The target is an ABM domain-containing protein from Phaeobacter: MTHTPEKEAVIVTVKAVPSLFDELAAATQAMMPETREFPGCIEAHLLLAPEREEMVIFQIWESSEAQSAYLTWRAERGDFERLGELIHDEQIFRTYTLG

The starting binder is a nanobody: EVQLVESGGGVVQPGGSLRLSCAASGFTLSSYGMYWYRQAAGIERELIASIMTDGFKYYVKSVKGRFTISRDNSENTMYLQMNSLRAEDTGLYYCAKNKGEEQTLFKPPREDDLYWGQGTLVTVSS

Modelled complex:
């Protein structure tokens, strides 16, 4: 039988291409209103560590299905490709069940 | 140990369809980012599709709309449904798994961070 939907937290840690951190942060910040309005988004936050060119995207979703639908929508718009030009090759994407 | 076994390759005419399978053992397939790559003669392997732990699917432009990645968690198997095949789709198709729990969203994973299957050959001949 299917499991009861559980809230899902998302952590994405990225490092900016050197000297492009401000551009990456600004582009990501501009996307946040759409993220917060997307069906199933509970919270969305952007955590910044400019001294090490690092940005963390932290989100809480009503379900993994809602989070996956959001990612699909972003991908279809080309948003990940555009941001990827500002990110060097290291990144970490993880999901968690909310305790 | 981690094993990835691709199957379903073969010879097909342009416009045809094939379904590739990647049977996984030694790990739970749904707990890791999983990928399909292909390699044409004389070219380096290229990422063509991925599926993340939460079910998010990504496709490169050359296959988007024609190929569908999926998984069956009860069979611990990943699939690639390939429709409207073209001559340029000819190549050796590999499934791949992240060595660790890291998944990449904005960039393709580094090949050194992946476990690889042995590949299954797809030939689209006109």
């Amino acid at each position: 039988m299917t499991h009861t939907p559980e809230k899902e937290a998302v952590i994405v840690t990225v490092k900016a291409v050197p000297s492009l951190f401000d551009e990456l942060a600004a582009a990501t910040q501009a996307m946040m209103p759409e993220t917060r309005e997307f069906p199933g988004c509970i919270e969305a936050h952007l955590l910044l560590a400019p001294e090490r060119e690092e940005m963390v995207i932290f989100q809480i979703w009503e379900s993994s299905e809602a989070q996956s639908a959001y990612l699909t929508w972003r991908a279809e718009r080309g948003d990940f490709e555009r941001l990827g030009e500002l990110i060097h090759d290291e990144q970490i994407f993880r999901t968690y069940t909310l305790g | 140990e981690v094993q990835l076994v691709e199957s379903g390759g073969g010879v097909v005419q342009p416009g045809g369809s094939l379904r590739l399978s990647c049977a996984a053992s030694g790990f739970t397939l749904s707990s890791y980012g999983m990928y399909w790559y292909r390699q044409a003669a004389g070219i380096e392997r290229e990422l063509i599709a991925s599926i993340m732990t939460d079910g998010f699917k990504y496709y490169v432009k050359s296959v988007k709309g024609r190929f569908t990645i999926s998984r069956d968690n009860s069979e611990n198997t990943m699939y690639l449904q390939m429709n409207s095949l073209r001559a340029e789709d000819t190549g050796l198709y590999y499934c791949a798994k992240n060595k660790g729990e890291e998944q990449t969203l904005f960039k393709p994973p580094r090949e050194d961070d992946l476990y690889w299957g042995q590949g299954t050959l797809v030939t689209v001949s006109s």

Residues are numbered sequentially along each chain, not by an antibody scheme. All structures and binding outcomes here are predicted, not measured.

The site combines target helices, carrying L71, A75 and F80, with strands carrying V14, Q91 and F93. The nanobody's CDR2 sets F56 against the helices. In CDR3, Q103 pairs its backbone with that of target F93, L105 and F106 meet largely hydrophobic side chains, and K107 reaches the target backbone at G84 and I87.

## Design 1: F106->Y

The CDR3 replacement F106->Y is predicted to be tolerated. Like phenylalanine, tyrosine lies against target V14, F80, L83, I87 and Q91. Backbone hydrogen bonds to Q91 appear, and binder K107 forms a salt bridge with target D89, but these bring no clear benefit, so F106 stays.

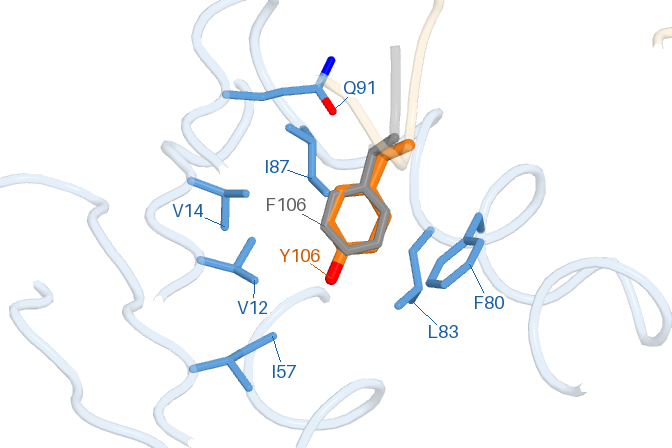
F106->Y, with the old side chain in gray, the new one in orange, and target residues including V14, F80 and I87 in blue. In every panel, a dashed line is a polar contact in that particular model; only those that persist from model to model count as bonds in the text.

## Design 2: D54->E

With D54->E in CDR2, predicted binding is about the same. Aspartate sits near the like charge of target E8, whereas the longer glutamate rests on target F93. Lengthening the acid seems to offer little, and it is not kept.

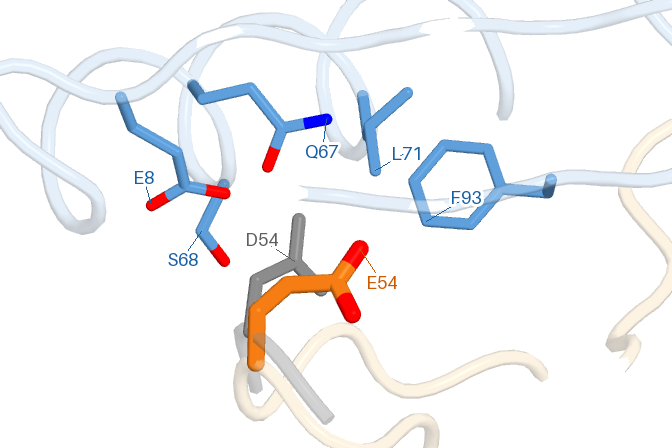
D54->E with target E8, Q67 and F93.

## Design 3: F106->W

F106->W leaves expected affinity essentially unchanged. Tryptophan retains phenylalanine's partners and also reaches target M55 and I57, while binder K107 loses its hydrogen bond to target G84. The pocket apparently accommodates a larger ring without rewarding it, and F106 remains.

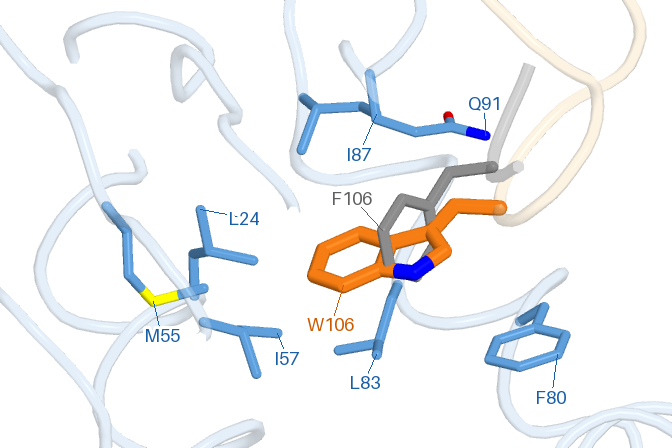
F106->W among target M55, I57, F80 and L83.

## Design 4: F106->H and K107->I

Combining F106->H and K107->I gives a nanobody predicted to bind far more weakly. It cannot be placed reliably, so only the old contacts offer clues. Histidine may be too polar for the pocket around target V14 and L83, and isoleucine lacks lysine's ability to donate side-chain hydrogen bonds at target G84 and I87. Either could be responsible, and both are dropped.

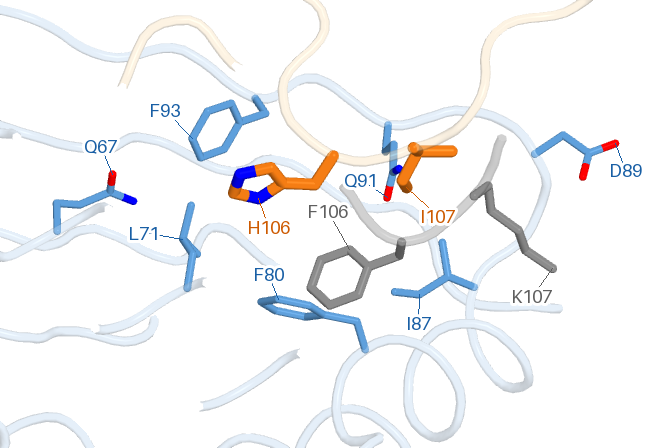
F106->H and K107->I laid onto the earlier design's pose, with target F80, I87 and D89.

## Design 5: F56->M

F56->M is expected to reduce affinity and is set aside. Phenylalanine covers target L71, T72, A75 and F80, while the variant's position is uncertain. A flexible methionine, although hydrophobic, probably matches this helical surface less well than a flat ring.

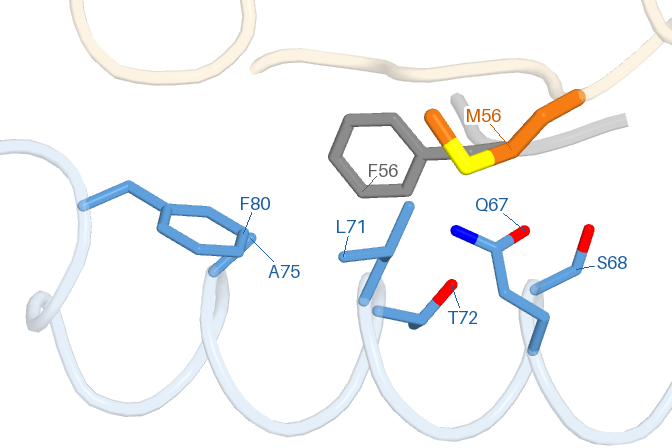
F56->M beside target L71, T72, A75 and F80.

## Design 6: T104->Q

The modelled interaction holds steady with T104->Q. Both residues lean on target Q91, suggesting that a longer polar side chain has little more to gain here. Threonine is retained.

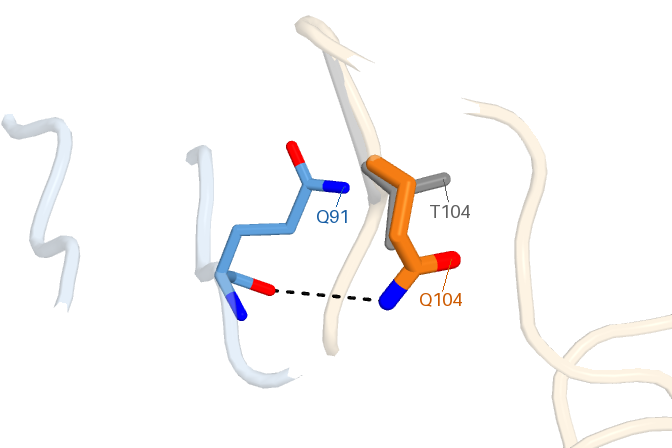
T104->Q next to target Q91.

## Design 7: L105->N and K107->R

Together, L105->N and K107->R are predicted to be severely damaging, and neither is kept. No dependable arrangement of the complex emerges. Leucine nestles against target L71, F80 and F93, where a polar amide would plausibly be costly to bury. Arginine might also disturb lysine's hydrogen bonding to the target backbone, and the effects cannot be separated.

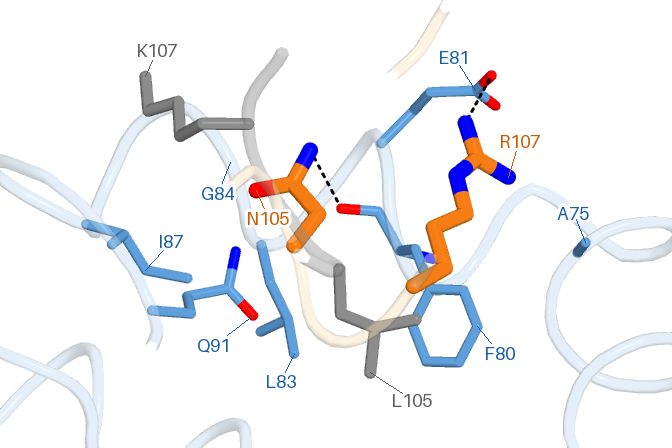
L105->N and K107->R with target F80, G84 and I87.

## Design 8: L105->V

L105->V is predicted to bind about as tightly as the best design so far. The shorter valine loses target L71 but keeps F80 and F93 and adds a backbone hydrogen bond to Q91. Binder E102 also gains a salt bridge with target R94. These changes may balance, and leucine stays.

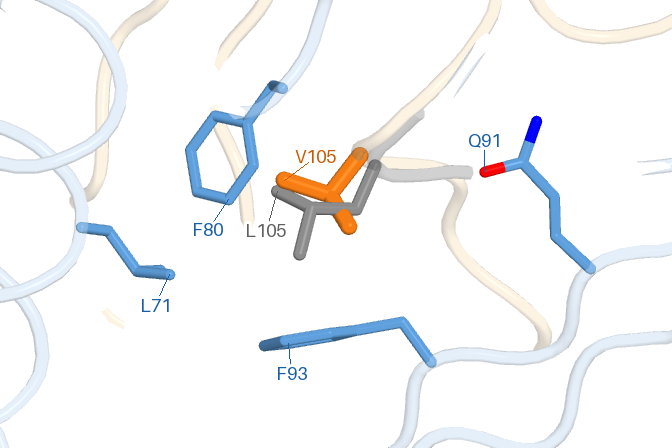
L105->V near target L71, F80 and F93.

## Design 9: F56->S

The modelled interface deteriorates with F56->S, so phenylalanine remains. Serine's contacts cannot be assigned with confidence, but it is probably too small and polar to replace a ring spanning target L71, A75 and F80.

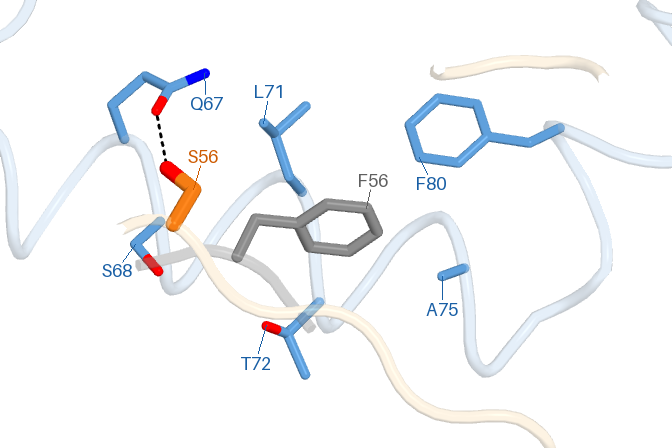
F56->S with target L71, T72 and A75.

## Design 10: L105->I

L105->I makes little difference to predicted affinity and is not adopted. Like valine, isoleucine gives up target L71 while holding F80 and F93. Hydrophobic contact with those rings seems to matter more than the exact branching.

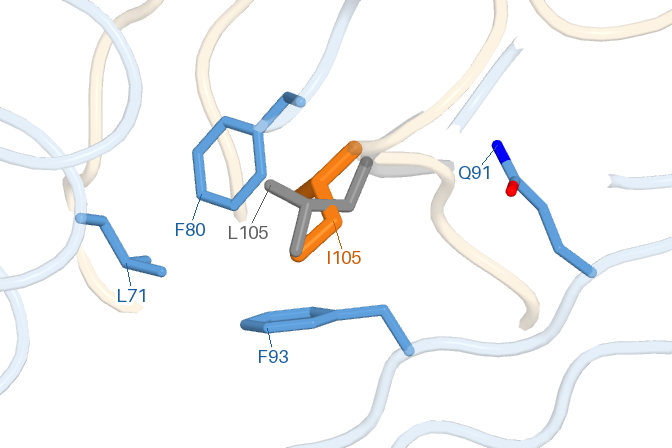
L105->I beside target L71, F80 and F93.

## Design 11: Y58->R

With Y58->R in CDR2, the nanobody is predicted to bind more tightly. Tyrosine only grazes target E81, whereas arginine settles against F80, and binder E102 gains a salt bridge with target R94. Arginine may suit this spot because its long side chain can cover a ring while bringing positive charge near E81. This becomes the best design so far.

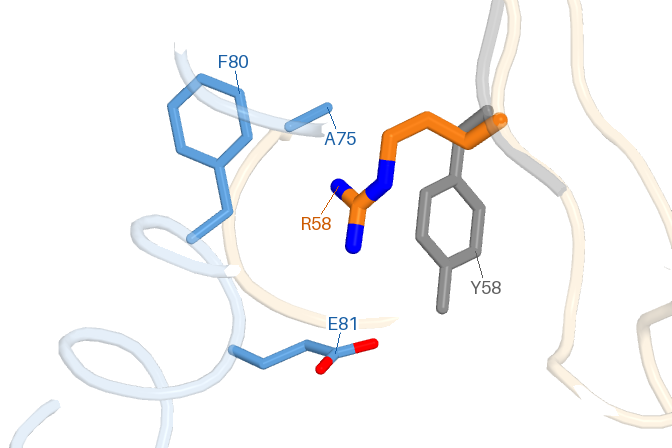
Y58->R with target A75, F80 and E81.

## Design 12: D54->N

Added to the R58 design, D54->N is predicted to be neutral. Asparagine removes the charge near target E8 and hydrogen bonds to Q67 and S68, but CDR3 loses contacts with target Q91. Neutralizing this position is apparently not enough by itself, and the replacement is left out.

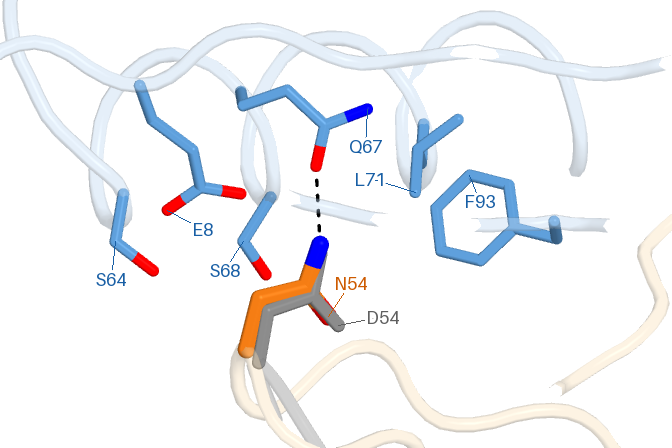
D54->N near target E8, Q67 and S68.

## Design 13: E101->Q

Expected affinity hardly moves with E101->Q in CDR3. Glutamate just brushes target R94, and glutamine is similarly marginal to F93 and R94. The charge seems to count for little here, and E101 stays.

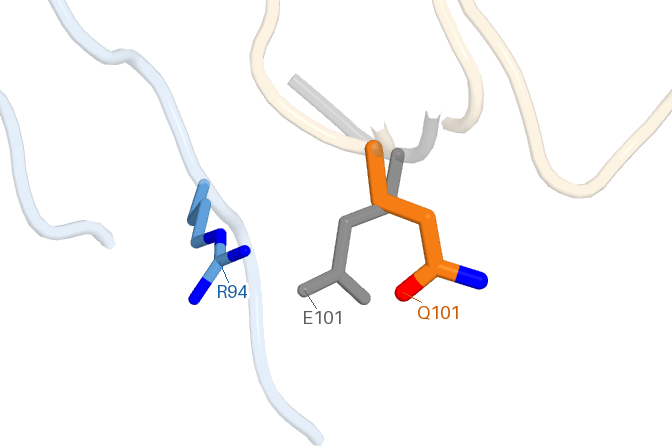
E101->Q beside target R94.

## Design 14: D54->I

The modelled interaction gets stronger with D54->I. An acid close to target E8 gives way to a side chain that fits against target S64, Q67 and T95, and binder M52 now meets target F93. Since asparagine also removes the charge without benefit, the new packing is a likelier explanation than charge relief alone. I54 is carried forward with R58.

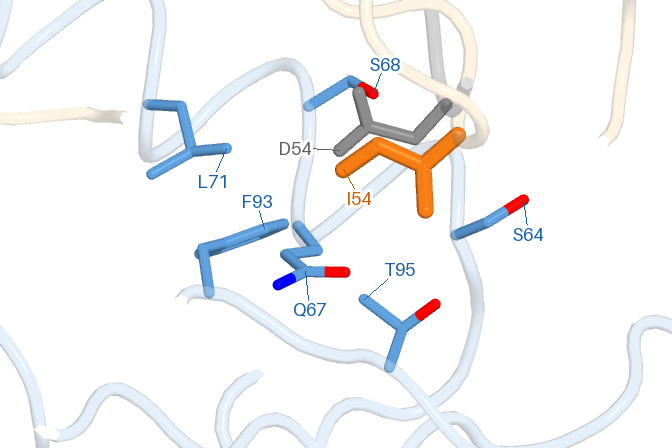
D54->I among target S64, Q67 and T95.

## Design 15: M52->W and F106->K

Pairing M52->W with F106->K is expected to reduce affinity sharply, and both are discarded. The prediction settles on no trustworthy binding mode. Lysine would put a charge among target V14, F80, L83 and I87, a likely penalty, but tryptophan could also crowd target F93, where methionine rests.

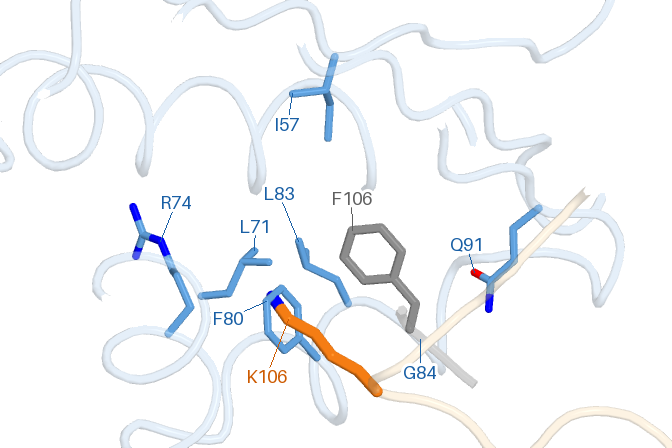
F106->K laid onto the earlier design's pose, with target I57, F80 and L83.

## Design 16: M52->F and E101->Q

M52->F and E101->Q are predicted to be tolerated together. Phenylalanine takes over methionine's contact with target F93, while binder residue 101 goes from skimming F93 to having no consistent partner. With no clear gain, neither replacement is retained.

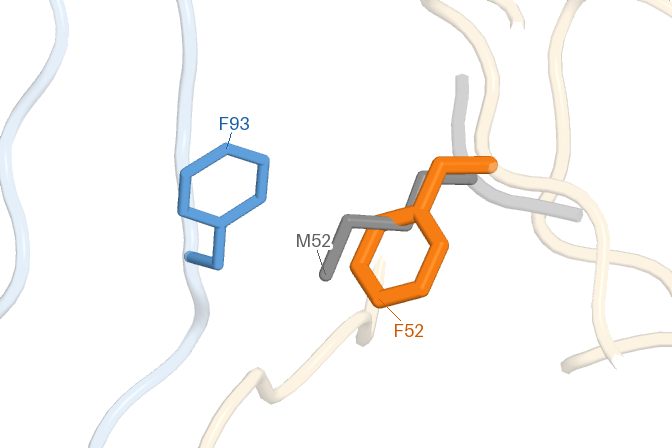
M52->F next to target F93.

## Design 17: I54->S and E101->Y

The combination of I54->S and E101->Y is predicted to be advantageous, and both are kept. Serine trades isoleucine's packing for glancing contact with target S64, Q67 and S68, and tyrosine, like glutamate, scarcely reaches target F93. Elsewhere, binder E102 lies against target R94, and binder L105 gains a backbone hydrogen bond to target Q91 as F106 loses its packing there. These contacts do not readily explain the gain, and neither replacement can take sole credit.

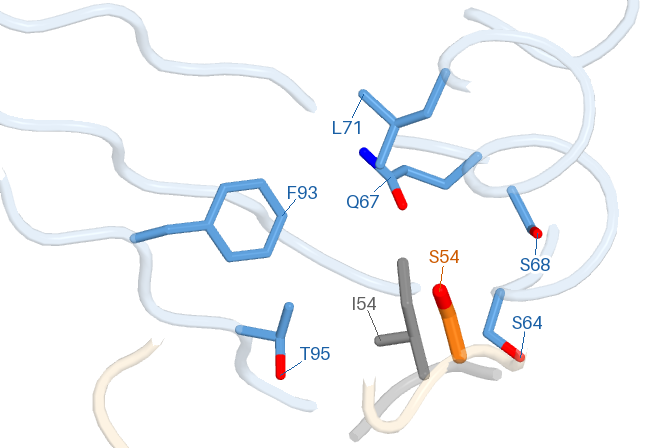
I54->S with target S64, Q67, S68 and T95.

## The resulting nanobody

Design 17 is the best overall, differing from the start by D54->S, Y58->R and E101->Y. It is predicted to bind far more tightly than the starting nanobody, with moderate confidence in the modelled interface.

Its sequence is: EVQLVESGGGVVQPGGSLRLSCAASGFTLSSYGMYWYRQAAGIERELIASIMTSGFKRYVKSVKGRFTISRDNSENTMYLQMNSLRAEDTGLYYCAKNKGYEQTLFKPPREDDLYWGQGTLVTVSS

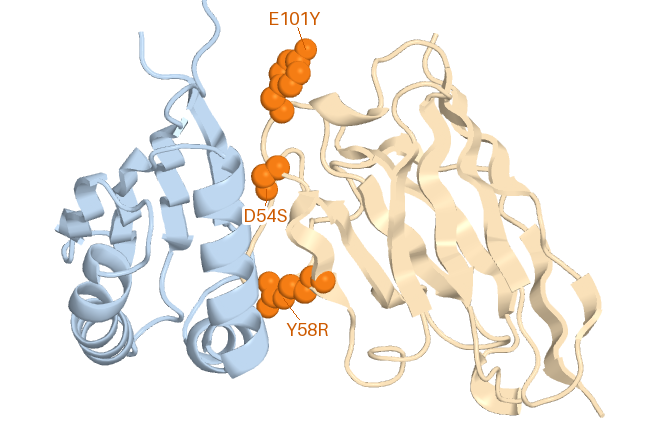
The whole complex, with the target in pale blue, the binder in pale orange, and binder S54, R58 and Y101 as orange spheres.

## What this target wants

The predictions favor a hydrophobic core gathered around target L71, F80 and F93. On the binder, that means phenylalanine at 56, an aliphatic side chain at 105 (leucine, valine or isoleucine), and a large aromatic at 106 (phenylalanine, tyrosine or tryptophan). Methionine or phenylalanine at 52 adds cover for target F93.

Around this core, the models favor CDR3 backbone hydrogen bonds to the target strand at Q91 and F93, along with complementary charges: binder R58, E102 and K107 pair with target E81, R94 and D89, respectively. The leading designs have an uncharged residue at binder position 54, either isoleucine or serine accompanied by Y101, although neutrality alone does not suffice.

The predictions argue against exchanging the binder's ring at 56 for a small or flexible side chain. Strongly polar or charged residues at 105 and 106 also look best avoided, though that evidence comes only from paired replacements.